Shaping a minibinder against ribonuclease VapC

Our binder covers a patch of helices, strands and loops on VapC, a bacterial ribonuclease, where hydrophobic side chains mingle with polar and charged ones.

Here is the target: MIVVGASVLADFVADDGPGGTRARQVVSEAREVSIPDVADVETVAVLRKRLIGQTLTDNQFAAAIDDLASLPFRRYPSLPLLGRAYELRATVTVYDAVYVALAESLGCSLLTADARLARASGPRCKIQVLSPE

And here is our starting binder, 72 residues long: MPGLTLEEELEEALGAAMRLYNRSGDPELLKIFENMAKAVVYRHAGDYGIEENPYFYDFMDRLRDHVRERRQ

Here is the predicted structure of the unmutated complex.
Amino acid sequence: MIVVGASVLADFVADDGPGGTRARQVVSEAREVSIPDVADVETVAVLRKRLIGQTLTDNQFAAAIDDLASLPFRRYPSLPLLGRAYELRATVTVYDAVYVALAESLGCSLLTADARLARASGPRCKIQVLSPE
Amino acid sequence: MPGLTLEEELEEALGAAMRLYNRSGDPELLKIFENMAKAVVYRHAGDYGIEENPYFYDFMDRLRDHVRERRQ
Repeated sequence: MIVVGASVLADFVADDGPGGTRARQVVSEAREVSIPDVADVETVAVLRKRLIGQTLTDNQFAAAIDDLASLPFRRYPSLPLLGRAYELRATVTVYDAVYVALAESLGCSLLTADARLARASGPRCKIQVLSPE
Repeated sequence: MPGLTLEEELEEALGAAMRLYNRSGDPELLKIFENMAKAVVYRHAGDYGIEENPYFYDFMDRLRDHVRERRQ
């Protein structure tokens, strides 16, 4: 079981190149993928930046939203996680803190593309970094 | 999702698996969606013979057939 960050989810559903391959390889080792429900919105926000930056086409964007909606991720309410997210505010962005709080509450690892999050003080879960190589 | 039956959730997942495989050709998708289907069955029915569950078997047969057809 793992919690997965939004940029990793975006690569998983929408990146047909090396980033998508890396994301899918690491996710393939997990028995279950868990996300906070805000992750659906955040993943679409990542995809929107790629659309604007012209690294994702309109057709790819629409398809990724459909696939994200259809994926059987275990989705958890984000609202109960906000207390712990607030505690982490000095060293972790509120966006990242919700994912950390979920991984802590489930007793599992967080998979992220952000190496800075893996080095942050405060989190009490194991944080696995998806290598950019 | 709270409103979906086991069958409905697996059907949604199968659609996503087929579409993702059509776009990427990524062989890891079989293992990924096998694990996801097991997790769906577990959430609905517990660990009560997951690999013997008829909806799990149907999901895997249809996904494997889809992959086999696309590799030709």

Every structure and binding outcome here is a computer prediction, and none is a measurement. Mutations are always in the binder, and each candidate is built on, and compared with, the best design so far, which we call the baseline.

We begin with L20F in helix 1 and R43A in helix 2. The starting binder cannot be placed reliably on VapC, so the old contacts are unknown. With these mutations, the binder is predicted to bind less avidly. It still has no dependable placement, leaving the cause open.

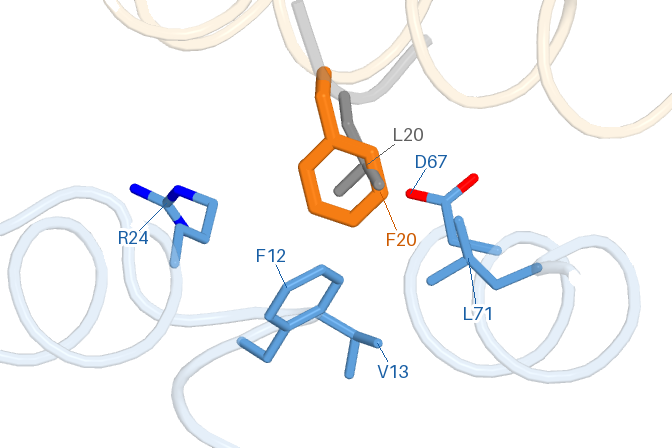
L20F near target F12, V13 and D67, with the old side chain gray, the new one orange and the target's residues blue. Each close-up shows one of several predicted models, with close polar atoms joined by dashes; the text goes by what most predictions agree on, which may be fewer bonds.

Next, R23Y trades a positive charge in helix 1, its partners unknown, for an aromatic ring. The mutation compromises predicted affinity. The charge may matter, but we have no trustworthy complex to check.

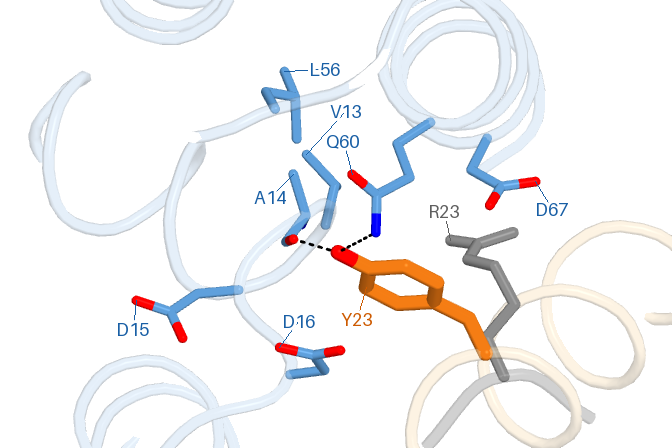
R23Y near target V13, D16 and D67.

Still without contacts to consult, we take E12F and A13R, which add bulk to helix 1 and make it more positive. These changes decrease the binder's computed affinity. Its position stays uncertain, and we keep the starting design.

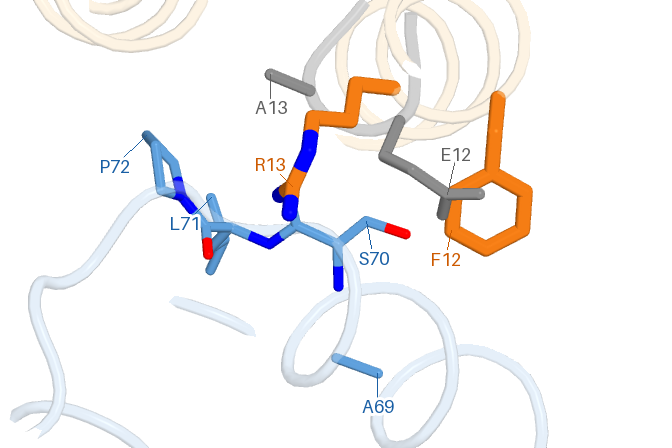
E12F and A13R beside target S70, L71 and P72.

E28N puts a shorter, neutral amide in place of a helix 2 glutamate whose contacts are likewise unknown. In this event, affinity is expected to increase greatly. The binder now takes a definite position, with N28 against target Q25. Losing the charge or the length may help, though this contact hardly explains so large a gain. E28N enters the baseline.

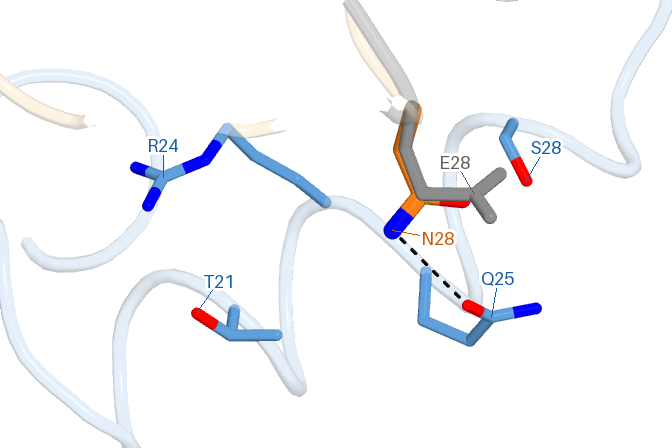
E28N with target R24, Q25 and S28.

Now consider N35S and R43G in helix 2. N35 hydrogen-bonds to the target backbone at S28 and A30. R43 forms a salt bridge with target E32, hydrogen-bonds to the backbone of target P72 and lies against target R74. With both replaced, the binder is predicted to bind far less avidly. Its placement becomes unreliable. Serine may be too short, and glycine removes a side chain while loosening the helix, so either could be responsible.

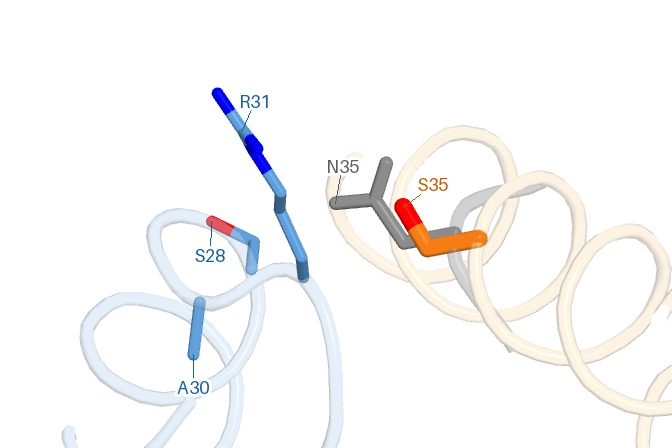
N35S beside target S28, A30 and R31.

E12D shortens a helix 1 residue that hydrogen-bonds to target S70, while I32R replaces a helix 2 residue nestled among target F12, R24, V27 and S28. The pair severely compromises modelled affinity. No convincing complex remains, plausibly because arginine brings charge into a largely hydrophobic spot near a target arginine, though E12D may contribute.

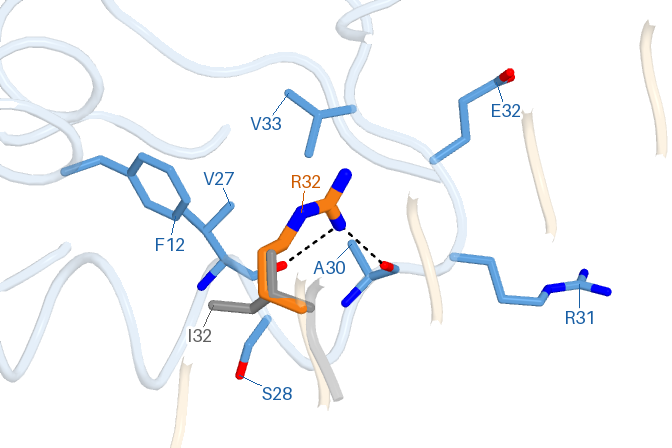
I32R near target F12, V27 and S28.

R19Y, in helix 1, replaces an arginine that forms a salt bridge with target D67 and a hydrogen bond with target S70. This change sharply decreases predicted affinity. The binder loses its defined position, probably because tyrosine cannot supply the charge that pairs with the aspartate.

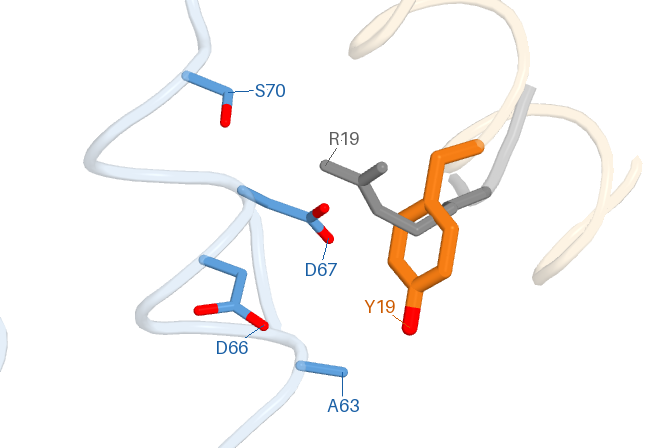
R19Y with target D66, D67 and S70.

E12L and I32V revisit the glutamate bonded to target S70 and the isoleucine beside target F12 and V27. Here affinity is expected to increase. L12 rests on target S70 without the hydrogen bond, and V32 keeps target F12, V27 and S28 but releases R24. Binder N28 now reaches that arginine and binder D26 meets target T21, while helix 1 loses some packing. The smaller valine may let this region settle closer, but we cannot divide the credit. Both mutations carry forward.

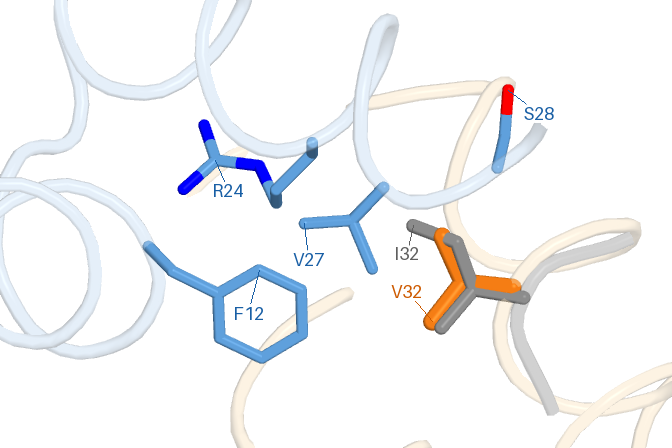
I32V among target F12, R24, V27 and S28.

M18F and N22D alter helix 1 positions with no lasting contact with VapC. With them, the binder is predicted to bind about as before. Neither new side chain engages the target, which probably explains the tolerance, and the baseline stands.

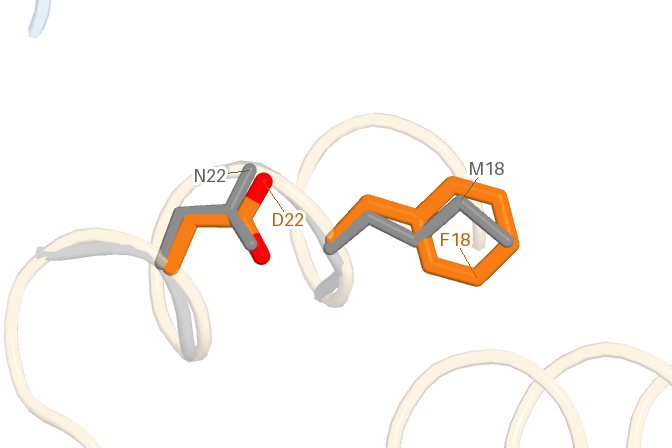
M18F and N22D, with no target residue close enough to draw.

R43I changes only the arginine that holds target E32, P72 and R74. The mutation badly compromises computed affinity. Isoleucine merely grazes target R74, and binder A39 loses its contact with target E32. As a lone substitution, this is our clearest evidence that arginine's reach and polar interactions matter here.

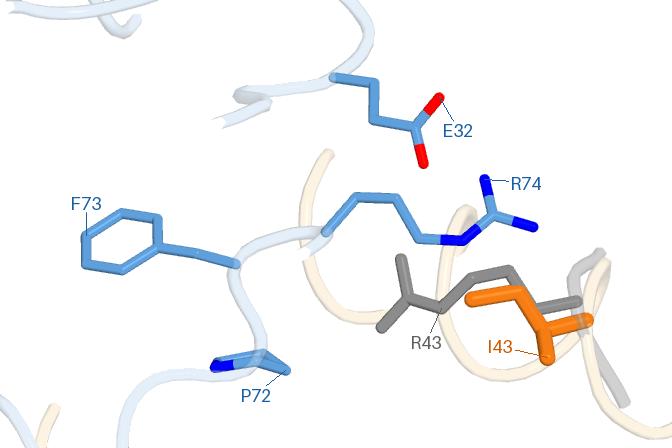
R43I beside target E32, P72 and R74.

G3E, in the opening loop, and D61R, in helix 3, replace residues that make no regular contact with the target. These changes leave predicted affinity essentially unaltered. The new charges find no steady partners on VapC either, and we retain neither.

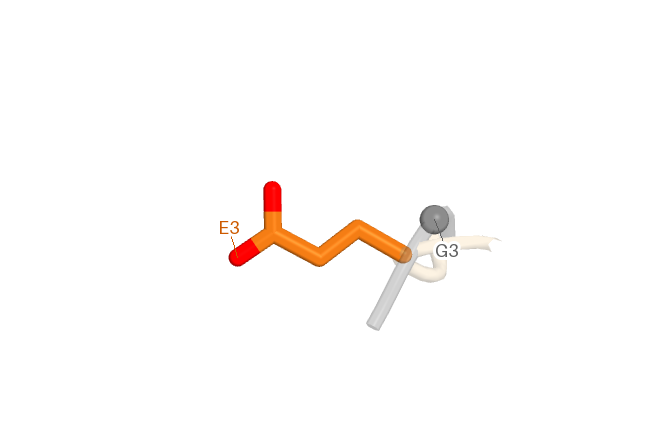
G3E, with no target residue near enough to show.

Back in helix 1, A16R enlarges an alanine touching target L71, and R19K swaps the arginine paired with target D67. In this case, affinity is expected to fall steeply. The binder can no longer be placed with confidence. Lysine preserves the charge, so crowding at position 16 is a reasonable suspect, although lysine's shorter reach could also matter.

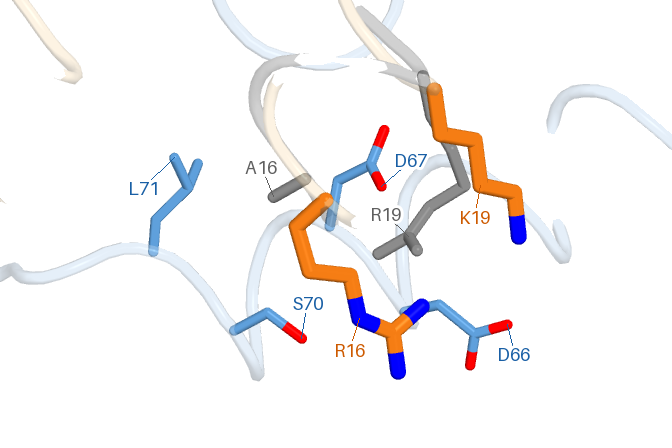
A16R and R19K near target D67, S70 and L71.

E9D shortens a helix 1 residue lying on target P72, and R43P replaces the partner of target E32. With this pair, the binder is predicted to bind much less avidly. Neither new residue keeps hold of VapC, and binder A16 leaves target L71. Besides removing the salt bridge, proline probably disturbs helix 2.

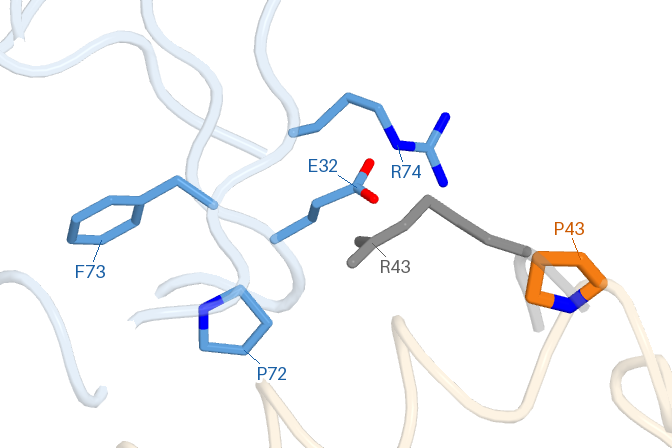
R43P with target E32, P72 and R74.

L20M changes a leucine touching target V13, and Y57R a helix 3 tyrosine with no stable target contact. The mutations boost modelled affinity. M20 spans target F12, V13 and D67, while binder S24 gains target D16 and binder M36 gains target L71. R57 stays out of contact, so the flexible methionine fitting this surface is the likelier cause, though it is not tested alone. Both join the baseline.

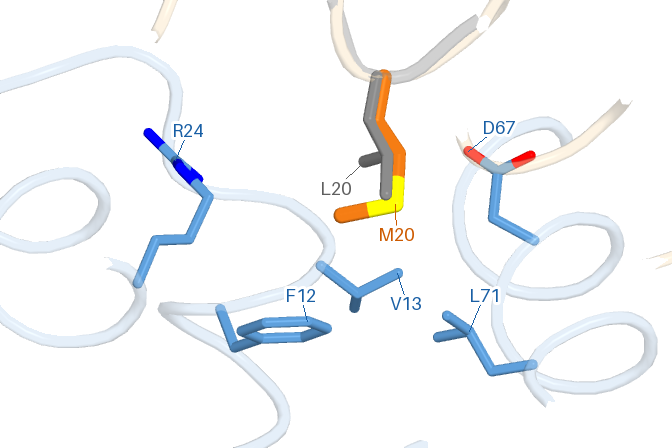
L20M among target F12, V13 and D67.

In helix 2, V32L enlarges the valine on target F12, V27 and S28, and M36K replaces a methionine against target F12, L71, P72 and F73. These changes greatly decrease predicted affinity. L32 exchanges target V27 for R24, and K36 turns to hydrogen-bond with the target backbone at V27 and A30. Those bonds apparently cannot repay the lost hydrophobic packing.

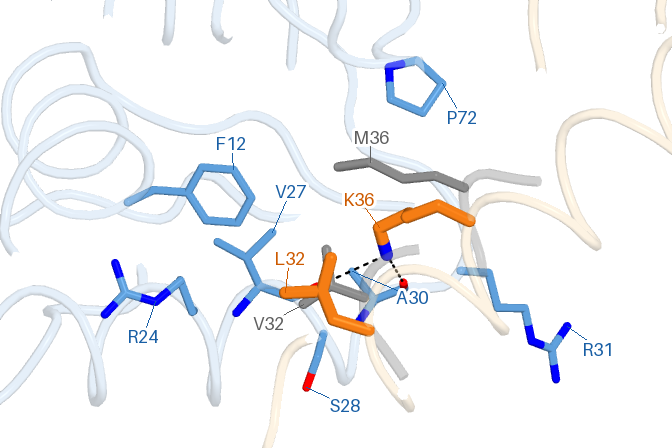
V32L and M36K near target F12, V27, A30 and P72.

M1W changes the first residue, which brushes target A69 and R75, and N28H changes the asparagine on target R24 and Q25. Here affinity is expected to stay roughly put. W1 hydrogen-bonds to the backbone of target A69, to no evident benefit, and H28 keeps the same partners, suggesting that another largely neutral, polar residue can serve. The baseline is unchanged.

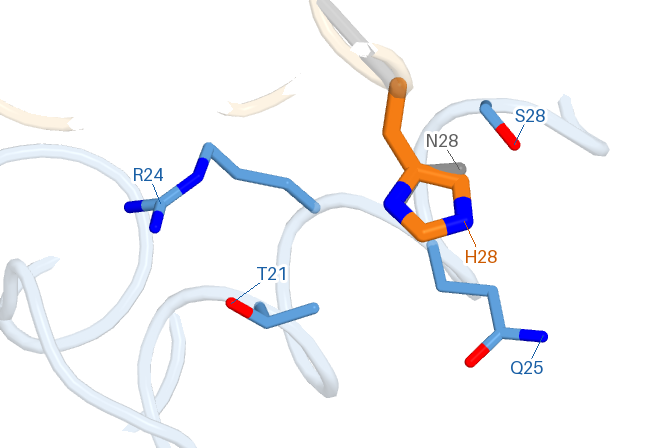
N28H beside target R24 and Q25.

M20V shortens the methionine spanning target F12, V13 and D67, while R23K replaces an arginine bonded to the target's V13 backbone and D67 carboxylate. With these, the binder is predicted to bind far less avidly. K23 keeps both polar interactions, but V20 reaches only target D67. Lost hydrophobic contact seems the likelier cause, though lysine may share the blame.

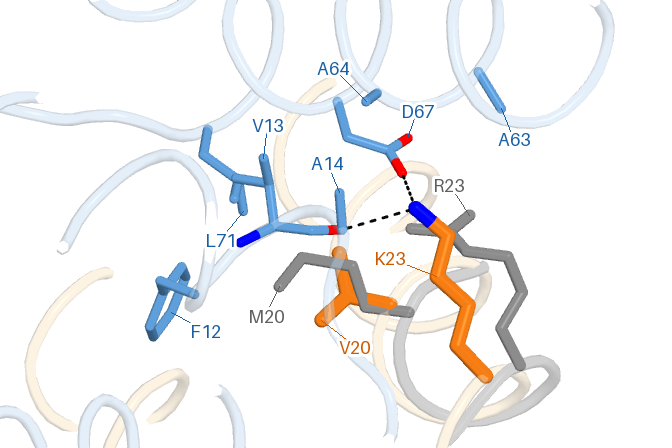
M20V and R23K with target F12, V13 and D67.

A13H enlarges an alanine on target P72, and R43L replaces the arginine engaging target E32, P72 and R74. The mutations heavily compromise computed affinity. H13 adds a hydrogen bond to the backbone of target S70, but L43 only skims target R74. The missing arginine interactions probably outweigh that new bond.

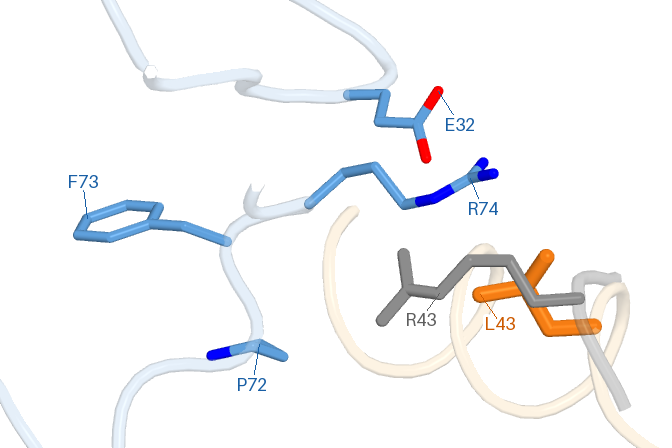
R43L near target E32, P72 and R74.

A16G removes the methyl group touching target L71, and R43L again removes the salt bridge to target E32. Together they decrease predicted affinity by a wide margin. G16 makes only glancing contact with target D67 and S70. L43 does lie against target R74, but packing seems a poor substitute for charge pairing, and glycine may also weaken helix 1.

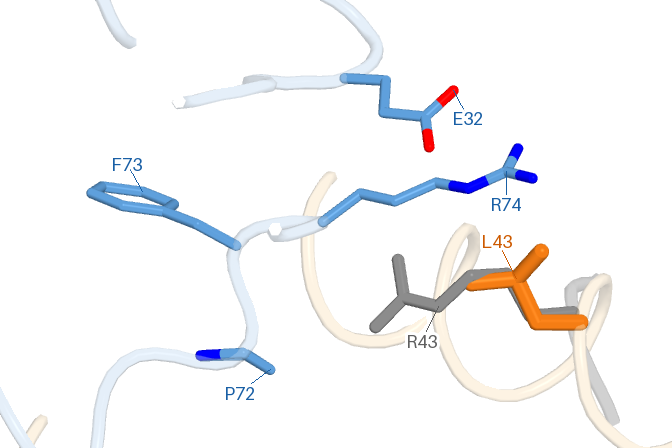
R43L alongside target E32, F73 and R74.

The best design overall therefore carries E12L, L20M, E28N, I32V and Y57R, and is predicted to bind far better than the start, with a well-defined interface.

Its sequence is: MPGLTLEEELELALGAAMRMYNRSGDPNLLKVFENMAKAVVYRHAGDYGIEENPYFRDFMDRLRDHVRERRQ

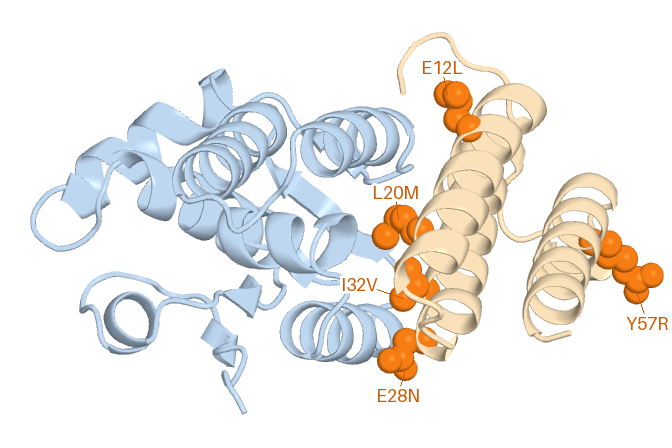
The final complex, with the target pale blue, the binder pale orange and the side chains that differ from the start as orange spheres.

So what does VapC want from a binder? The predictions favor a hydrophobic center built from helices 1 and 2, with flexible methionines at 20 and 36, a compact valine at 32 and a small alanine at 16, together covering target F12, V13, V27 and L71 through F73. Leucine is acceptable at binder position 12, beside target S70.

Around that center, they favor arginines at binder positions 19 and 23 facing target D67, an arginine at 43 facing target E32, an asparagine at 35 to bond with the target backbone, and a neutral polar residue at 28. They argue against glutamate at 28, tyrosine at 19 or 23, and losing the arginine at 43. With less certainty, because the mutations come in pairs, they also warn against charge at 32 or 36, valine at 20, and either bulk or glycine at 16.